Shaping a minibinder for a FecR C-terminal domain

The target comes from a FecR C-terminal domain-containing protein of Williamwhitmania taraxaci. Its site combines exposed strands, a neighbouring helix and nearby loops, and the binder is a helical protein of 90 residues. All structures and binding effects described here are computed, not measured.

Target sequence: MPNGSKVSFFYREAPLYEVFQEIERQYNVRIQSMGISNRTYTGFFRKGNLKETLDLVCQPMSLTYSIQGRMVTIK

Starting binder: NPWSDKEKLKFMKMSKEGQKEILKQIINQAKVYLSIVSIEELKKDPDPDKELLKFMVDHFELVLENKELVSKEDVEFVEKIKKELEEILQ

Folding the sequences together gives this model.
């Protein structure tokens, strides 16, 4: 995303529920997760598209996701 | 923004397994990011996201301070990319 709008979110040992809440706000989606929201995340995502954001958050933590409409399931 | 003294202390008090997990997240996330925006594309960007690149460099420094907790391949990756990012940030 090398354009004039650079919106990035940074986390240092933040609980995943905080990261997920921000993703919900940024993309107007709902995230459903079971038993992983207390894991901590150190990293970032940039606002771009939902798949890119989920890749940046989920892949480093060995999590998978699926998107169905406005619902995201992360496990 | 570099890690605060409080954040570094918290990291240092973690178990080795906790420390390895954080370092792994840092390394793997960088790999994901660079698959989306290559180093070559970052070099061509006239107005790069310097806050994001500085965040990456700061966390790569944490990896290099704890080389014994990661693979030699990952150390080499981090050293190479950190140098590239620092050149972009100049």
């Amino acid at each position: 995303m090398p354009n004039g709008s650079k919106v990035s979110f940074f986390y240092r040992e933040a609980p995943l529920y905080e990261v997920f809440q921000e993703i919900e706000r940024q993309y107007n989606v709902r995230i459903q997760s079971m038993g992983i929201s207390n894991r901590t995340y150190t990293g970032f995502f940039r606002k771009g598209n939902l798949k890119e954001t989920l890749d940046l958050v989920c892949q480093p933590m060995s999590l998978t996701y699926s998107i169905q409409g406005r619902m995201v399931t992360i496990k | 923004n570099p890690w605060s003294d409080k954040e570094k202390l918290k990291f240092m008090k973690m178990s080795k397994e906790g420390q390895k997990e954080i370092l792994k997240q840092i390394i793997n996330q960088a790999k994901v990011y660079l698959s989306i925006v290559s180093i070559e594309e970052l070099k061509k960007d006239p107005d790069p996201d310097k806050e994001l690149l500085k965040f990456m460099v700061d966390h790569f420094e944490l990896v290099l301070e704890n080389k014994e907790l990661v693979s030699k391949e990952d150390v080499e990756f981090v050293e190479k990319i950190k140098k590239e990012l620092e050149e972009i940030l100049q």

The binder's second helix runs across the target's Thr40 to Phe44 strand and the helix bearing Asp55 and Leu56. Its fourth helix covers the target's Phe10 and Phe44. Each variant is made from the running best and compared with it, and every change is to the binder.

What does Ile36→Tyr + Asp58→Asn do to the starting design?

Result: The pair is predicted to be helpful and becomes the running best. In the second helix, Ile36 lay against the target's Glu52 and Leu56. Tyrosine keeps Glu52 and trades Leu56 for Asp55, to which it hydrogen bonds. Asn58, in the fourth helix, grazes the target's Arg12, where aspartate had no steady contact. A polar ring suits the acidic patch, but neither change is tested alone.

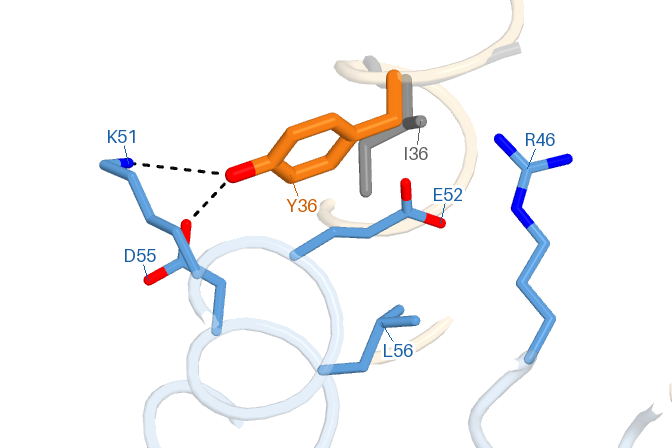
Ile36→Tyr near the target's Glu52, Asp55 and Leu56, with the old side chain gray, the new one orange and target residues blue. The close-ups each come from a single predicted structure, whose polar contacts are dashed; the text goes by what most predictions agree on, which may be fewer bonds.

How does Gln25→Met + Val32→Tyr fare in the second helix?

Result: It is predicted to be very harmful. Gln25 hydrogen bonded to the target's backbone at Thr40 and Thr42, which methionine cannot replicate, though it stays against Pro60 and Met61. Tyr32 keeps valine's neighbours and bonds to the target's Asp55, while the binder's Tyr36 loses that partner. Either lost bonding or added bulk could be responsible.

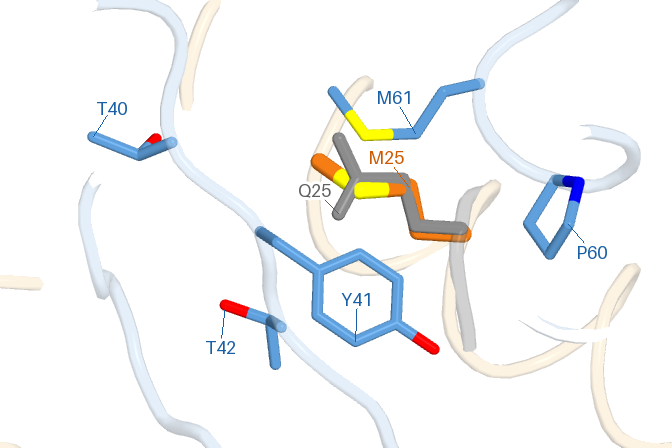
Gln25→Met beside the target's Thr40, Tyr41, Thr42, Pro60 and Met61.

What about Leu52→Val in the fourth helix?

Result: This is predicted to be harmless, with no gain, so leucine stays. Valine touches the same target rings, Phe10 and Phe44, suggesting that a smaller hydrophobic side chain suffices.

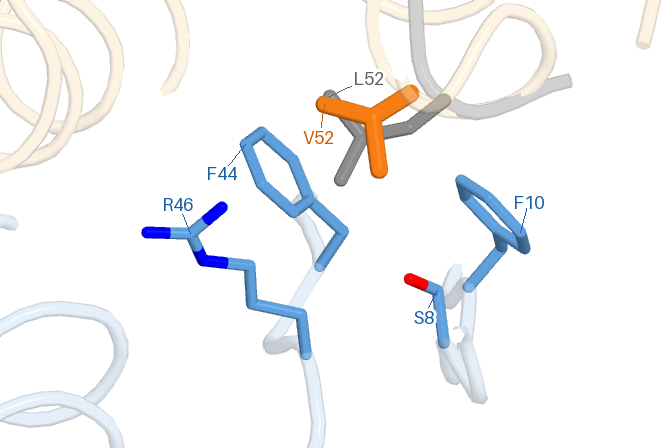
Leu52→Val with the target's Ser8, Phe10, Phe44 and Arg46.

Does Asp49→Ser matter?

Result: The change is predicted to be harmless and is not kept. This loop aspartate rested against the target's Lys6 and hydrogen bonded to Ser8. Serine only brushes Lys6, so those contacts appear dispensable.

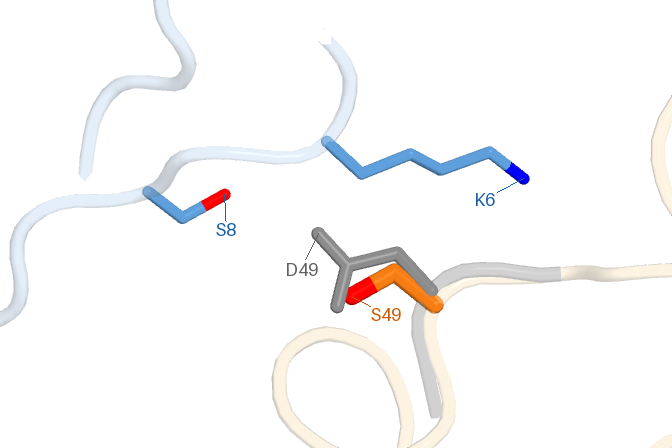
Asp49→Ser near the target's Lys6 and Ser8.

What happens with Tyr36→His + Phe55→Tyr?

Result: Together they are predicted to be harmful. His36 retains the hydrogen bond to the target's Asp55 but lies less fully against it. In the fourth helix, Tyr55 keeps phenylalanine's contacts with the target's Phe10, Gly43 and Phe44 and adds backbone hydrogen bonds to Tyr11 and Gly43. Extra bonds do not guarantee a gain, although the cost cannot be assigned to either change.

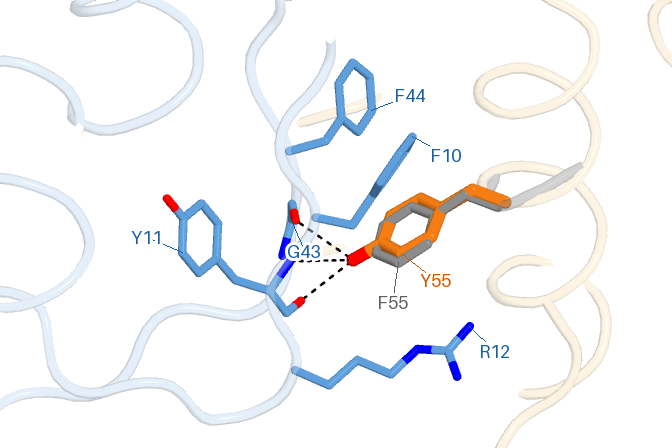
Phe55→Tyr among the target's Phe10, Tyr11, Arg12, Gly43 and Phe44.

Is the binder sensitive to Asn1→Ser at its N-terminus?

Result: Serine is predicted to be harmless, leaving the running best as it is. Both residues bond to the target's Arg12 through their backbone, which probably makes the side chain unimportant.

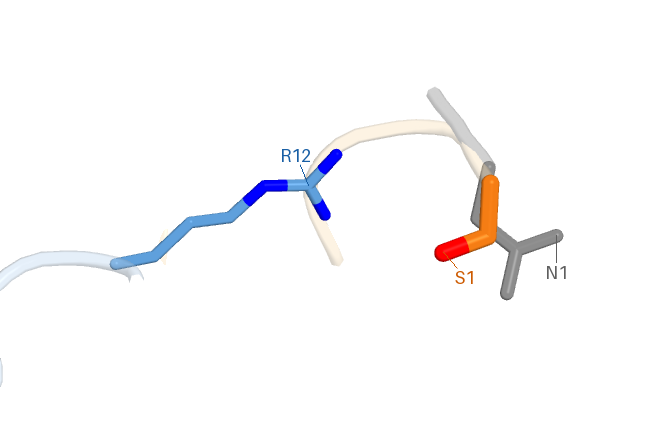
Asn1→Ser beside the target's Arg12.

What follows from Asp45→Asn?

Result: This too is predicted to be harmless and is not carried forward. Removing the loop residue's charge ends its salt bridge with the target's Lys6, which evidently contributes little in the model.

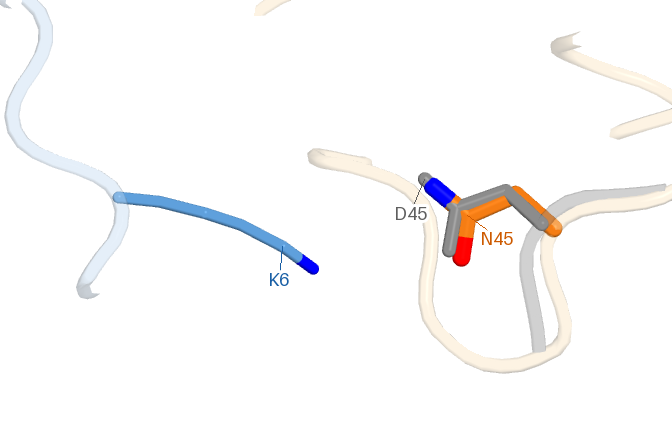
Asp45→Asn near the target's Lys6.

How does the same loop respond to Asp47→Pro + Asp49→Gly?

Result: The pair is predicted to be harmless, and both aspartates remain. Position 47 loses its backbone hydrogen bond to the target's Lys6, and position 49 lets go of Lys6 and Ser8. The loop seems peripheral to binding.

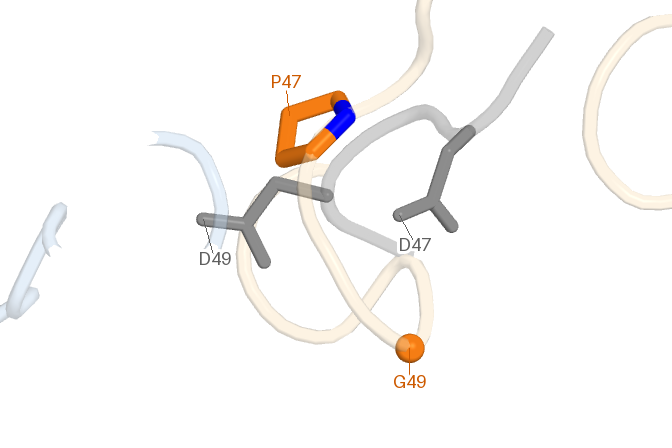
Asp47→Pro + Asp49→Gly, with the old binder laid onto the new pose and no target residue close enough to draw.

What does Phe55→Trp do?

Result: Tryptophan is predicted to be helpful and joins the running best. It preserves the contacts with the target's Phe10, Gly43 and Phe44 and extends to Thr42. Glycine has no side chain, so the broader ring plausibly fills open space over the strand.

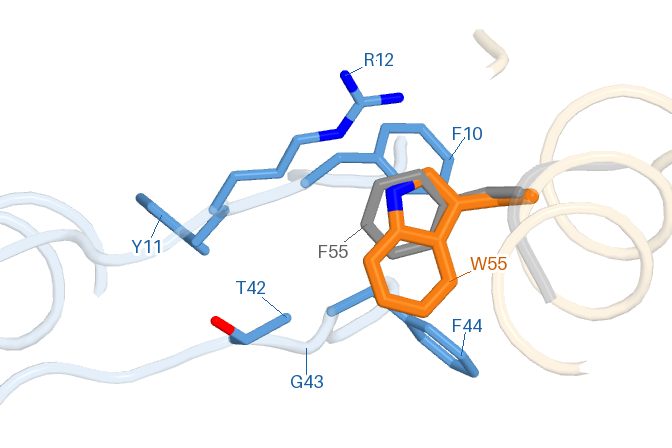
Phe55→Trp with the target's Phe10, Thr42, Gly43 and Phe44.

And Val32→Leu?

Result: It is predicted to be very harmful. Leucine meets the same target residues as valine, Asp55, Leu56 and Gln59, so its own contacts do not explain the drop. However, the binder's Tyr36 no longer lies against Asp55, and Trp55 loses Thr42. Extra bulk may disturb how the helix sits, which would also fit the earlier variant containing Tyr32.

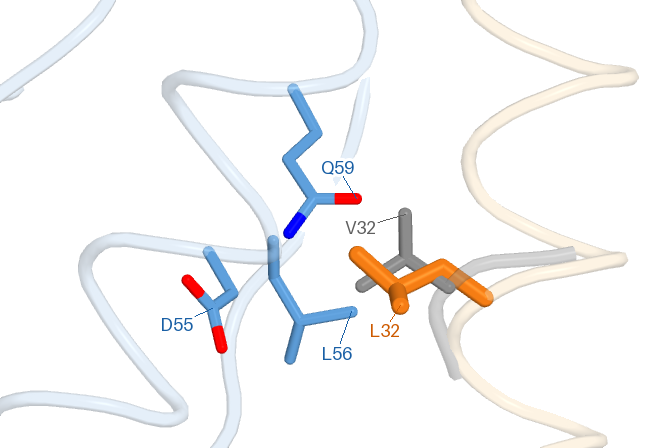
Val32→Leu against the target's Asp55, Leu56 and Gln59.

What is the effect of Gln29→Lys, midway along the second helix?

Result: Lysine is predicted to be very harmful. Gln29 hydrogen bonded to the target's Tyr41 and the Phe44 backbone while touching Gly43, Phe44 and Pro60. Lysine keeps those bonds and adds one to the Leu56 backbone, but loses Gly43. The binder's Ile22, Gln25 and Tyr33 also each lose a contact. A long, charged side chain probably fits poorly in this enclosed spot.

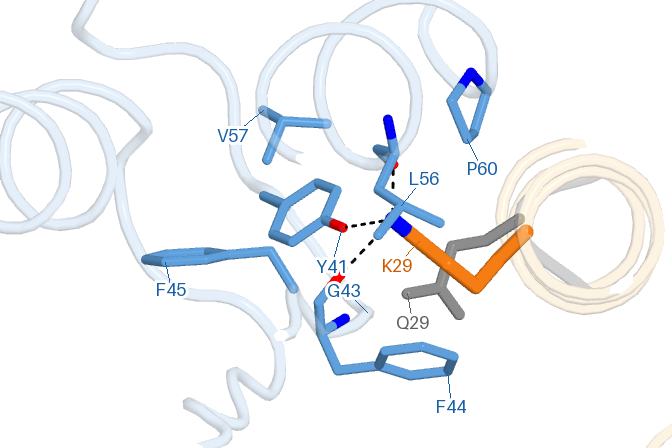
Gln29→Lys among the target's Tyr41, Gly43, Phe44, Leu56 and Pro60.

How does Gln29→Asn compare?

Result: Asparagine is predicted to be helpful and enters the running best. It retains all of glutamine's contacts and adds a hydrogen bond to the target's Leu56 backbone. Lysine made that bond too, so the likelier advantage is a short, neutral amide that links strand and helix without crowding them.

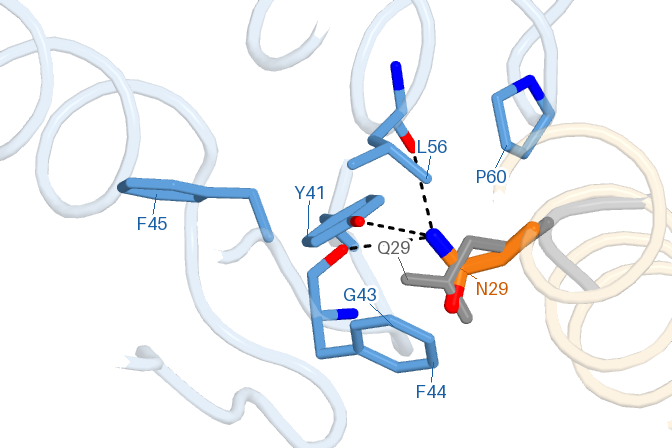
Gln29→Asn among the target's Tyr41, Gly43, Phe44, Leu56 and Pro60.

Does Pro48→Leu make a difference?

Result: The swap is predicted to be harmless, and proline stays. Either loop residue only skims the target's Lys6.

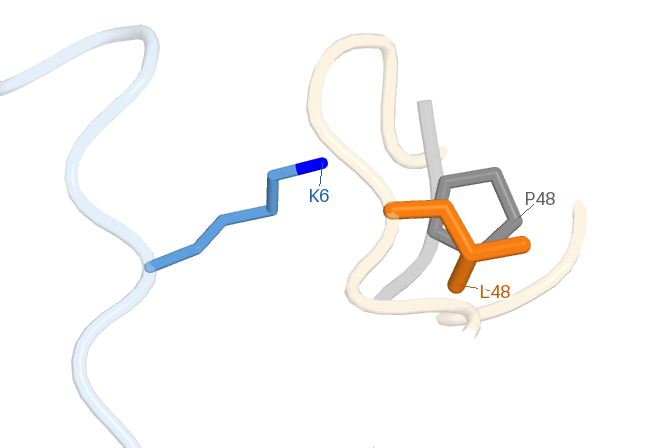
Pro48→Leu near the target's Lys6.

What comes of Asp45→Val + Leu52→Ile?

Result: The combination is predicted to be harmless and is not adopted. Val45 gives up a faint contact with the target's Lys6. Ile52 keeps Phe10 and Phe44 and also reaches Ser8 and Arg46, without an overall gain.

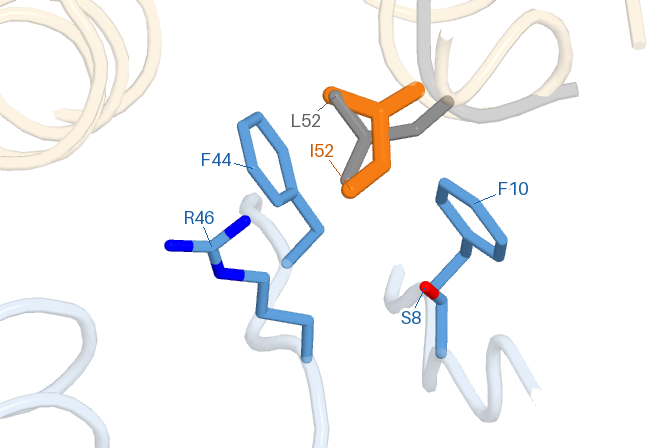
Leu52→Ile with the target's Ser8, Phe10, Phe44 and Arg46.

How about Glu51→Tyr in the fourth helix?

Result: Tyrosine is predicted to be harmless, so glutamate remains. Both lean on the target's Phe10, and an aromatic partner at this position brings no evident benefit.

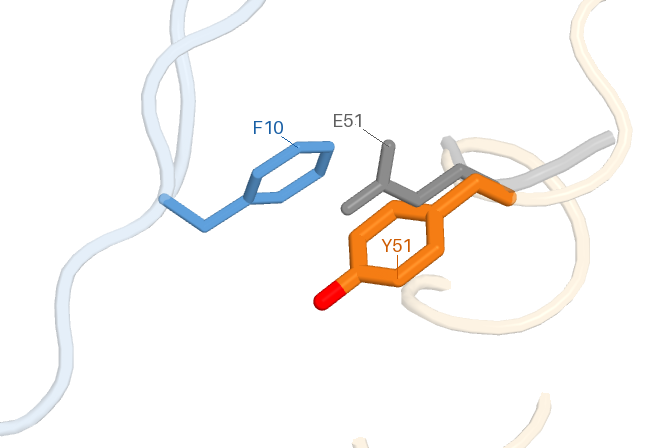
Glu51→Tyr beside the target's Phe10.

What does Gln25→Tyr do?

Result: It is predicted to be harmful. Tyrosine still touches the target's Pro60 and Met61, but replaces the backbone bonds at Thr40 and Thr42 with a hydrogen bond to Arg39. The binder's Glu21 also loses its salt bridge to Arg39. Methionine forfeited the same backbone bonds, suggesting that glutamine's amide is what this strand needs.

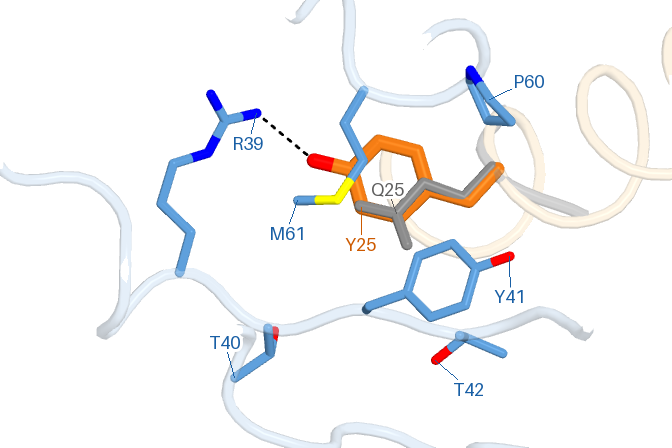
Gln25→Tyr near the target's Arg39, Thr40, Thr42, Pro60 and Met61.

The best design overall carries Gln29→Asn + Ile36→Tyr + Phe55→Trp + Asp58→Asn. It is predicted to be a large improvement on the start, with a confidently modelled interface.

Final binder: NPWSDKEKLKFMKMSKEGQKEILKQIINNAKVYLSYVSIEELKKDPDPDKELLKWMVNHFELVLENKELVSKEDVEFVEKIKKELEEILQ

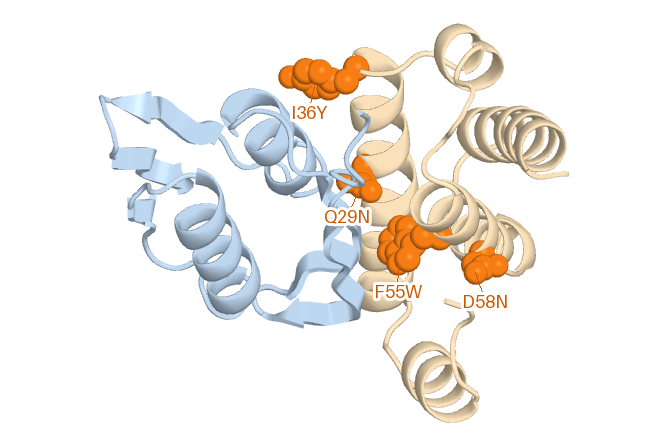
The final complex, with the target pale blue, the binder pale orange and side chains that differ from the start as orange spheres.

For this target, the predictions favor a closely fitted second helix in the binder. Gln25 supplies an amide for the target's strand backbone, a short neutral Asn29 links strand to helix, and Val32 stays compact. Tyr36 suits the target's Glu52 and Asp55, though it arrived together with Asn58. In the fourth helix, they favor a broad Trp55 over the target's Phe10 and Thr42 to Phe44, with leucine, valine or isoleucine at position 52.

Binder positions 1, 45, 47 to 49 and 51 tolerate the changes tried. The predictions argue against extra bulk at 32, lysine at 29 and giving up the amide at 25, even when the replacement offers new contacts.